# A nanobody against the FixU homolog of Sinorhizobium fredii

The nanobody covered a surface of strands and loops on the Sinorhizobium fredii protein FixU homolog, where hydrophobic side chains lay among charged ones. All structures and binding effects described here were computed, so they are presumably fair guesses, but none was measured.

Target sequence: MRVTIRRSGSGLSAYVPKKDIEEPIVKVENESLWGGFVVLRNGWRLLLPDLPEDTSLPVTVEARKIVNDAARKETS

Starting nanobody: EVQLVESGGGLVQPGRSLTLSCAASGFTISGHVVGWYRQAPGKQRELVAAIFKGATLYADSVKGRFTISRDNAKNSIYLQMNSLRPEDTALYYCAADDDDTDKSYWGQGTQVTVSS

The two are predicted to dock like this:
């Protein structure tokens, strides 16, 4: 899924254009933002592609969403 | 037809080890984020571990004790559980994401019980 990583306040956020959702990144699970897992405030966990540490923001990348069993709701 | 089938659960004493296996059919796990979840009675299901290529994610409660791995040739994932504790008692599920649909595939679960 495509996400735009950008600076928001003193931190980072992920914008998902397909869903029109923007959420702050609240945790970086691995040593670097790139090539690892991040956690969003809404409970989403994303795997970001392996990019250079000094990649300029904002940037739009192809990320993978991890299965989230704490999802708030699902449309039937 | 897509299936995930867990195996390897059982009753063990605290401090012992178990290895869980999850065999996938109907899709190829190499292109998916795959992982293990668990649900104890009266609790919400929680992520235990996830893997994609060289990146891993573990719940804090299992770091250093559990190891997730995958074998793409066997289309399977594994969870090595060491130093098991009574609080690890749960029904363990494997799961895989679906690329663009926000749907996921789940197994039926394998029970792990850690008790003296």
């Amino acid at each position: 899924m495509r996400v735009t990583i950008r600076r928001s306040g003193s931190g980072l956020s992920a914008y998902v254009p397909k869903k029109d959702i923007e959420e702050p990144i609240v945790k970086v699970e691995n040593e670097s933002l790139w090539g690892g897992f991040v956690v969003l405030r809404n409970g989403w966990r994303l795997l970001l592609p392996d990019l250079p540490e000094d990649t300029s923001l904002p940037v739009t990348v192809e990320a993978r969403k991890i299965v989230n069993d704490a999802a708030r709701k699902e449309t039937s | 037809e897509v299936q995930l089938v867990e195996s390897g659960g059982g009753l063990v004493q605290p401090g012992r080890s178990l290895t869980l296996s999850c065999a996938a059919s109907g899709f190829t796990i190499s292109g998916h984020v795959v992982g293990w979840y668990r649900q104890a009675p009266g609790k919400q299901r929680e992520l235990v571990a996830a893997i994609f290529k060289g990146a891993t994610l573990y719940a804090d409660s299992v770091k250093g004790r559990f190891t997730i791995s995958r074998d793409n040739a066997k289309n399977s994932i594994y969870l090595q559980m060491n130093s098991l504790r009574p609080e690890d008692t749960a029904l363990y599920y494997c799961a895989a994401d679906d690329d663009d649909t926000d749907k996921s595939y789940w197994g039926q679960g394998t029970q792990v019980t850690v008790s003296s």

Numbering runs sequentially along each chain and follows no antibody scheme. Each candidate was made from the best design so far and compared with it.

## CDR2 and target Phe37

A55L, T56L and L57D together were predicted to make the nanobody bind worse. Binder Ala55 and Leu57 had rested on target Phe37, with Leu57 also against Glu29, while the backbone of binder Thr56 hydrogen-bonded to target Asn30. No reliable pose emerged, though an aspartate near Glu29 may have replaced packing with repulsion.

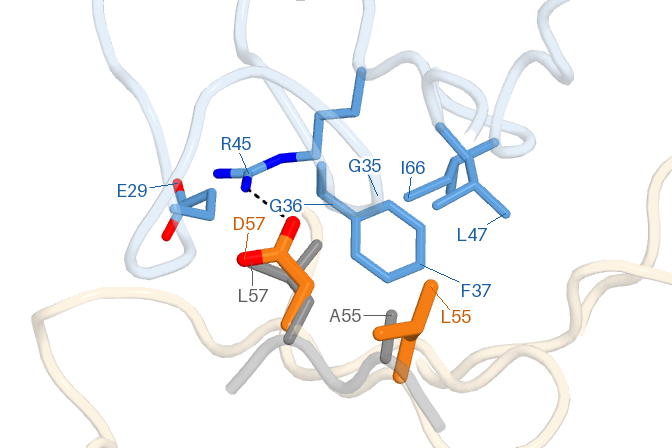
L57D and A55L near target Glu29, Phe37 and Arg45, with old side chains in gray, new ones in orange and target residues in blue. Only one of the repeated predictions is pictured each time, with dashes for its possible hydrogen bonds; some don't hold up in repeat predictions, and the text doesn't count them.

For G31K, G54R, A55G and L57R, predicted binding weakened. Binder Gly31 had made a backbone hydrogen bond to target Arg64, and Gly54 had no stable contact. The new pose was uncertain, but added positive charge and less hydrophobic cover for target Phe37 were both possible causes.

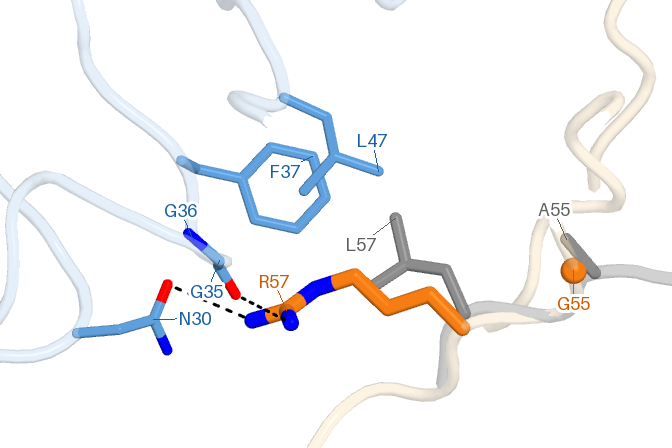
L57R and A55G near target Asn30, Phe37 and Leu47, with the old binder superimposed on the new pose.

## CDR1 and the hydrophobic patch

With V33L in place, the modelled nanobody bound about the same. Leucine kept valine's contacts with target Arg64 and Ile66 and added Phe37. However, the pose shifted and hydrogen bonds to target Arg64 and the Val67 backbone were lost, perhaps cancelling the gain. Valine stayed.

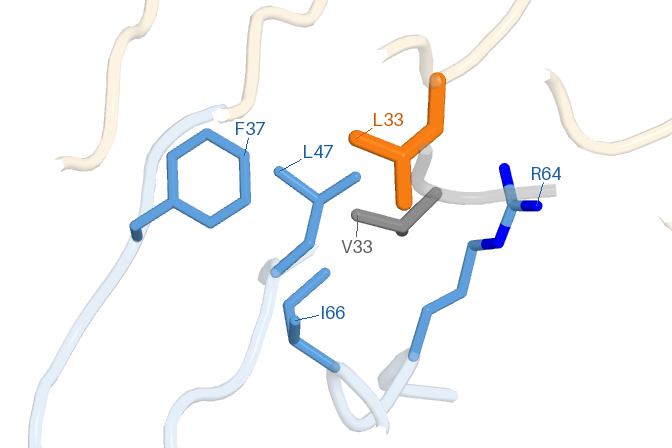
V33L among target Phe37, Leu47, Arg64 and Ile66.

V33I rendered the nanobody stickier in the prediction. Isoleucine retained target Arg64 and Ile66 and reached both Phe37 and Leu47. It branches next to the backbone like valine but has an extra carbon, which probably let it fill this patch more fully. The change was carried forward.

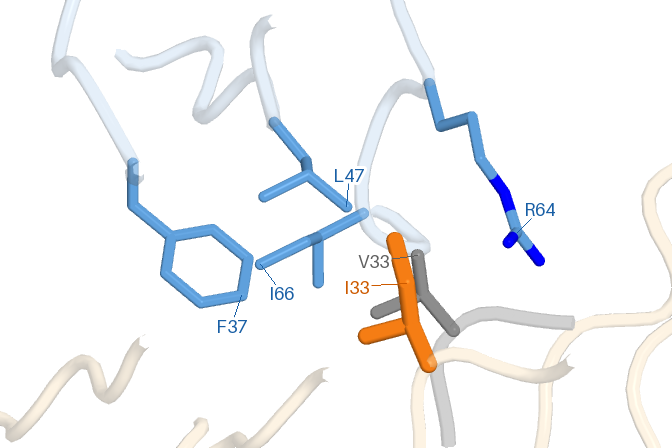
V33I among target Phe37, Leu47, Arg64 and Ile66.

## The borders of the patch

Carrying H32Y, K53R, L57M and D97A, the nanobody was expected to attach about as firmly as before. Methionine took over leucine's contacts with target Glu29, Phe37 and Arg45. Binder Ala97 still touched target Val67 but lost the hydrogen bond to its backbone, and positions 32 and 53 remained peripheral. The set was not kept.

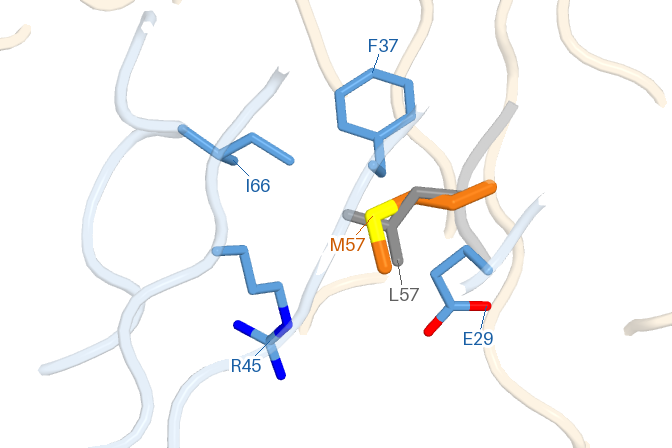
L57M beside target Glu29, Phe37 and Arg45.

H32Y, I33V, F52Y and A55K made predicted binding worse. Returning to valine gave up position 33's contact with target Leu47, and binder Lys55 met target Gly35 and Leu47 where alanine had met Phe37. Binder Tyr52 gained target Arg64, which Tyr32 only grazed. The pose shifted, and poorer coverage of the patch may have contributed to the loss.

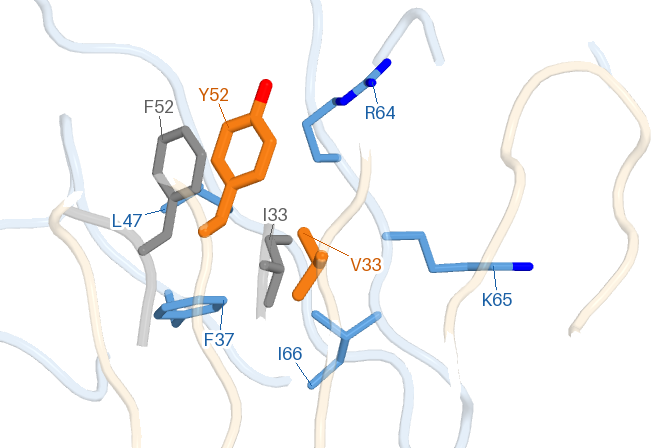
I33V and F52Y near target Phe37, Leu47, Arg64 and Ile66.

For G31E, L57M and D100E, computed binding improved on the best design so far, and all three were kept. Binder Glu31 preserved the backbone hydrogen bond to target Arg64, Met57 matched leucine's contacts, and Glu100 had no stable partner. Extra negative charge near Arg64 may have helped, but the contacts did not explain the gain.

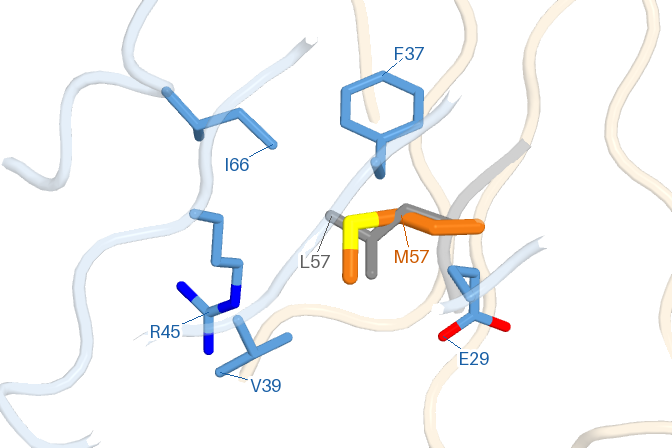
L57M beside target Glu29, Phe37, Val39 and Arg45.

## The CDR2 tip and target Gly35

With A55K alone in place, the modelled nanobody bound worse. Lysine traded alanine's contact with target Phe37 for a hydrogen bond to the Gly35 backbone, packing against Gly35 and Leu47, and a salt bridge to Asp50. The pose moved and binder Ile33 also lost target Phe37, suggesting that the new polar contacts did not repay the lost packing.

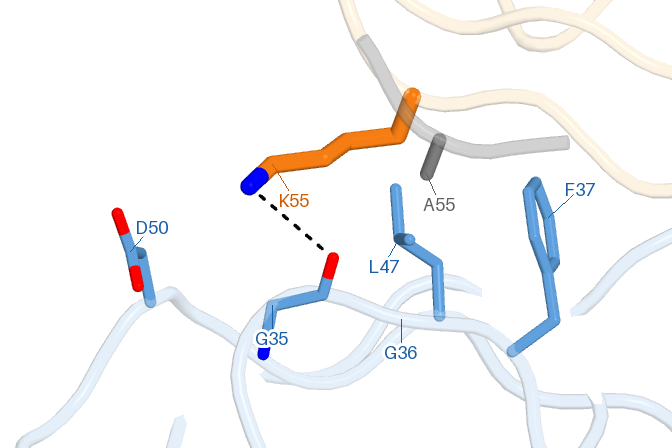
A55K near target Gly35, Phe37, Leu47 and Asp50.

H32Y, A55K and T101Y rendered the nanobody less sticky in the prediction. Binder Lys55 again left target Phe37 for Gly35, and neither tyrosine made a substantial contact. The pose shifted, and salt bridges from binder Lys63 to target Glu29 and from binder Asp99 to target Arg64 disappeared, possibly adding to the cost.

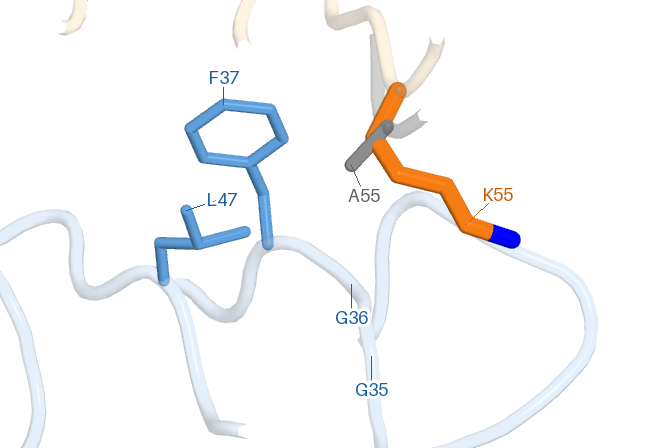
A55K near target Gly35, Gly36, Phe37 and Leu47.

Carrying K53R, A55K and T101Y, the nanobody was expected to attach less firmly. Here binder Lys55 touched both Gly35 and Phe37 of the target, while Arg53 and Tyr101 found no steady partner. The loss may have arisen elsewhere, since binder Glu31 and Phe52 gave up their hydrogen bond and packing with target Arg64.

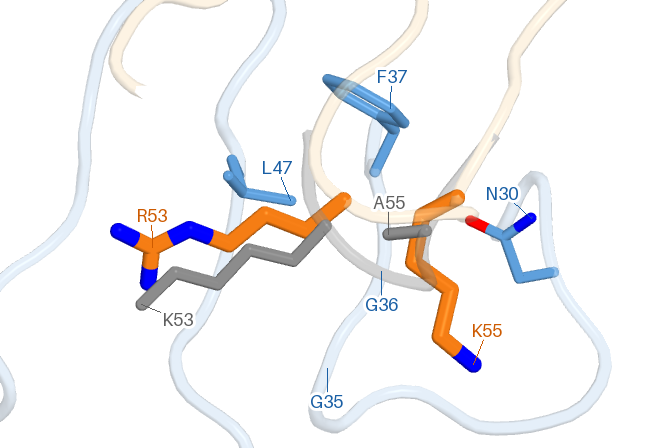
A55K and K53R, shown with target Asn30, Gly35 and Phe37.

V34M, G54T and A55K were predicted to make it bind worse. Lysine again added target Gly35 to the Phe37 contact, and binder positions 34 and 54 made no lasting contacts. In the shifted pose, binder Phe52 lost target Arg64 and binder Lys63 lost its salt bridge, so keeping Phe37 was apparently not enough.

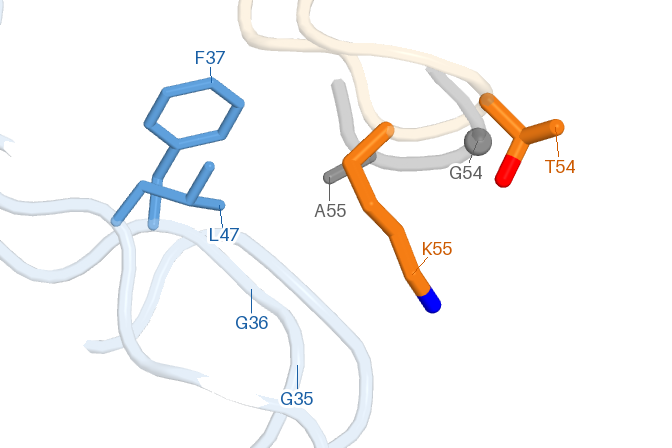
A55K and G54T, shown with target Gly35, Phe37 and Leu47.

For K53R alone, predicted binding weakened slightly. Lysine had made no steady contact, whereas arginine came close to target Arg64, which also lost its salt bridge to binder Asp99. Repulsion between the positive charges was a plausible cause in this setting.

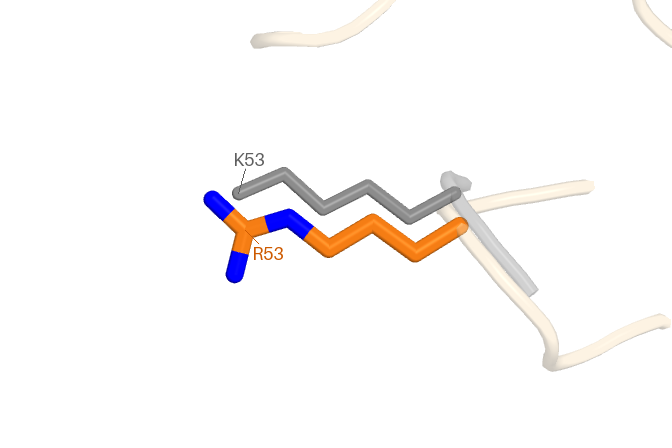
K53R, with no target residue near enough to be drawn.

With H32Y, V34M, A55K and T101Y in place, the modelled nanobody bound better, and all four were carried forward. Binder Lys55 lay along target Asn30, Gly35 and Gly36 while retaining Phe37, and both tyrosines merely brushed Arg64. Binder Asp98 took over the Arg64 salt bridge from Asp99, and Asp97 moved its hydrogen bond from the backbone of target Val67 to that of Asn68.

Only V34M separated this candidate from the weaker one with H32Y, A55K and T101Y. Binder Met34 had no stable target contact, so it may have acted by adjusting the loops. Its benefit seemed to depend on context, because it had not rescued A55K alongside G54T.

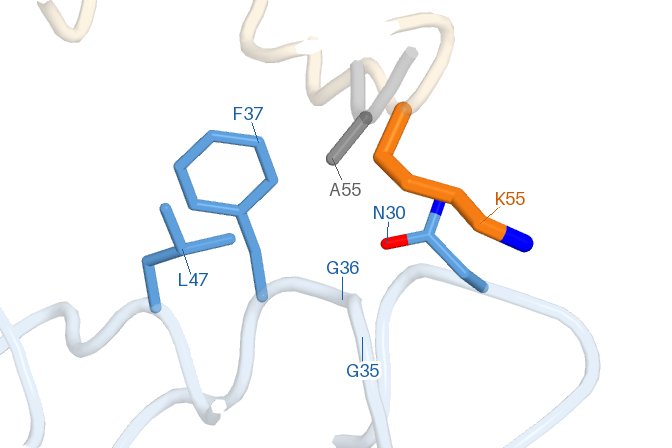
A55K beside target Asn30, Gly35, Gly36 and Phe37.

## The binder loops around target Arg64

D98W rendered the nanobody less sticky in the prediction. Tryptophan made a backbone hydrogen bond to target Arg64 but could not replace aspartate's salt bridge, and binder Asp97 lost packing and a hydrogen bond with target Asn68. A small acidic side chain probably suited this site better than a bulky neutral one.

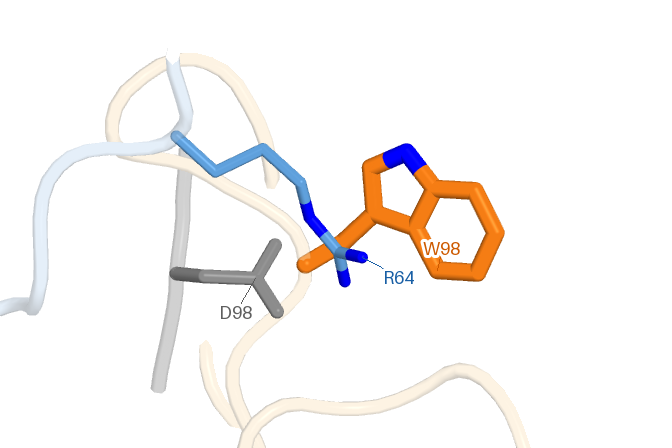
D98W beside target Arg64, with the old binder superimposed on the new pose.

Carrying Y32E, I33Q, F52K and D99F, the nanobody was expected to attach far less firmly. Binder Ile33 and Phe52 had covered the hydrophobic patch, Asp99 had hydrogen-bonded to the backbone of target Lys65, and binder Tyr32 had hardly touched the target. No dependable pose remained. Putting polar groups on the patch was a likely cost, but no single change could be blamed.

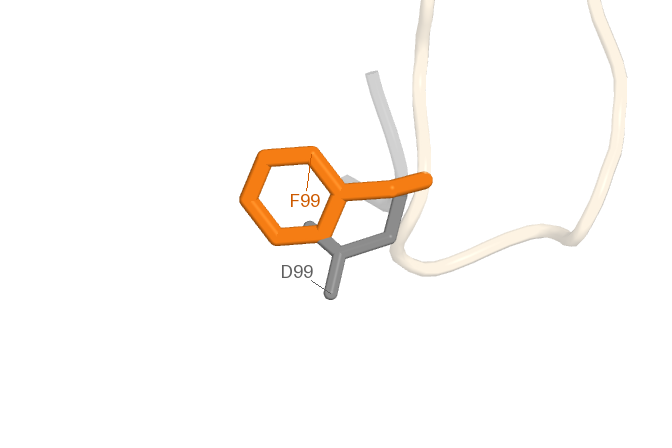
D99F, with the old binder superimposed on the new pose and no target residue near enough to be drawn.

K53R, tried on this newer background, was predicted to make the nanobody bind slightly better, and it was kept. Neither side chain had a steady target contact, and the earlier approach to target Arg64 was absent. The contacts left the small gain unexplained.

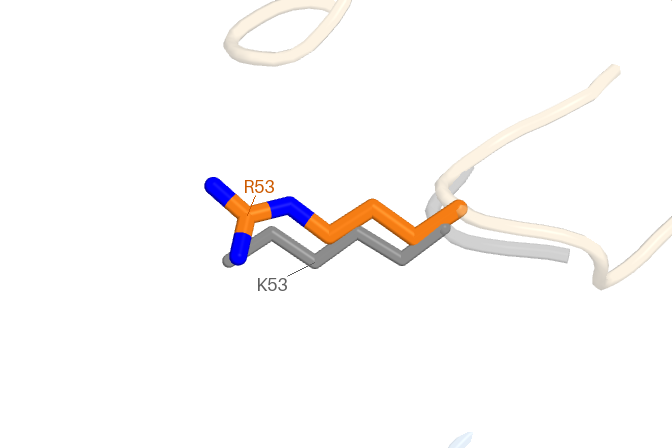
K53R, with no target residue within drawing distance.

## The whole interface

That candidate was the best overall, combining G31E, H32Y, V33I, V34M, K53R, A55K, L57M, D100E and T101Y. It was predicted to bind far better than the starting nanobody, with moderate confidence in the modelled interface.

Final nanobody: EVQLVESGGGLVQPGRSLTLSCAASGFTISEYIMGWYRQAPGKQRELVAAIFRGKTMYADSVKGRFTISRDNAKNSIYLQMNSLRPEDTALYYCAADDDEYDKSYWGQGTQVTVSS

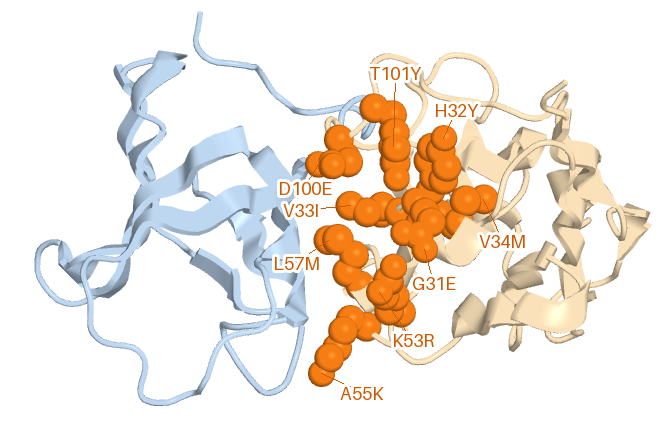
The final complex, with the target in pale blue, the binder in pale orange and side chains that differ from the start as orange spheres.

The predictions favored hydrophobic cover over target Phe37, Leu47 and Ile66. On the binder, this meant isoleucine at 33, supported by phenylalanine at 52 and methionine or leucine at 57. Along target Arg64 to Asn68, they favored a backbone hydrogen bond from binder position 31 and aspartates at 97 to 99 for hydrogen bonds and a salt bridge. At the rim, binder Asp60 and Lys63 paired with target Lys27 and Glu29.

The predictions disfavored a bulky neutral residue at binder position 98, as well as combinations that put polar or charged residues at 33, 52 or 57. Lysine at 55 was favored only together with Tyr32, Met34 and Tyr101, and arginine at 53 also depended on its background, so neither should be transferred to another design on its own.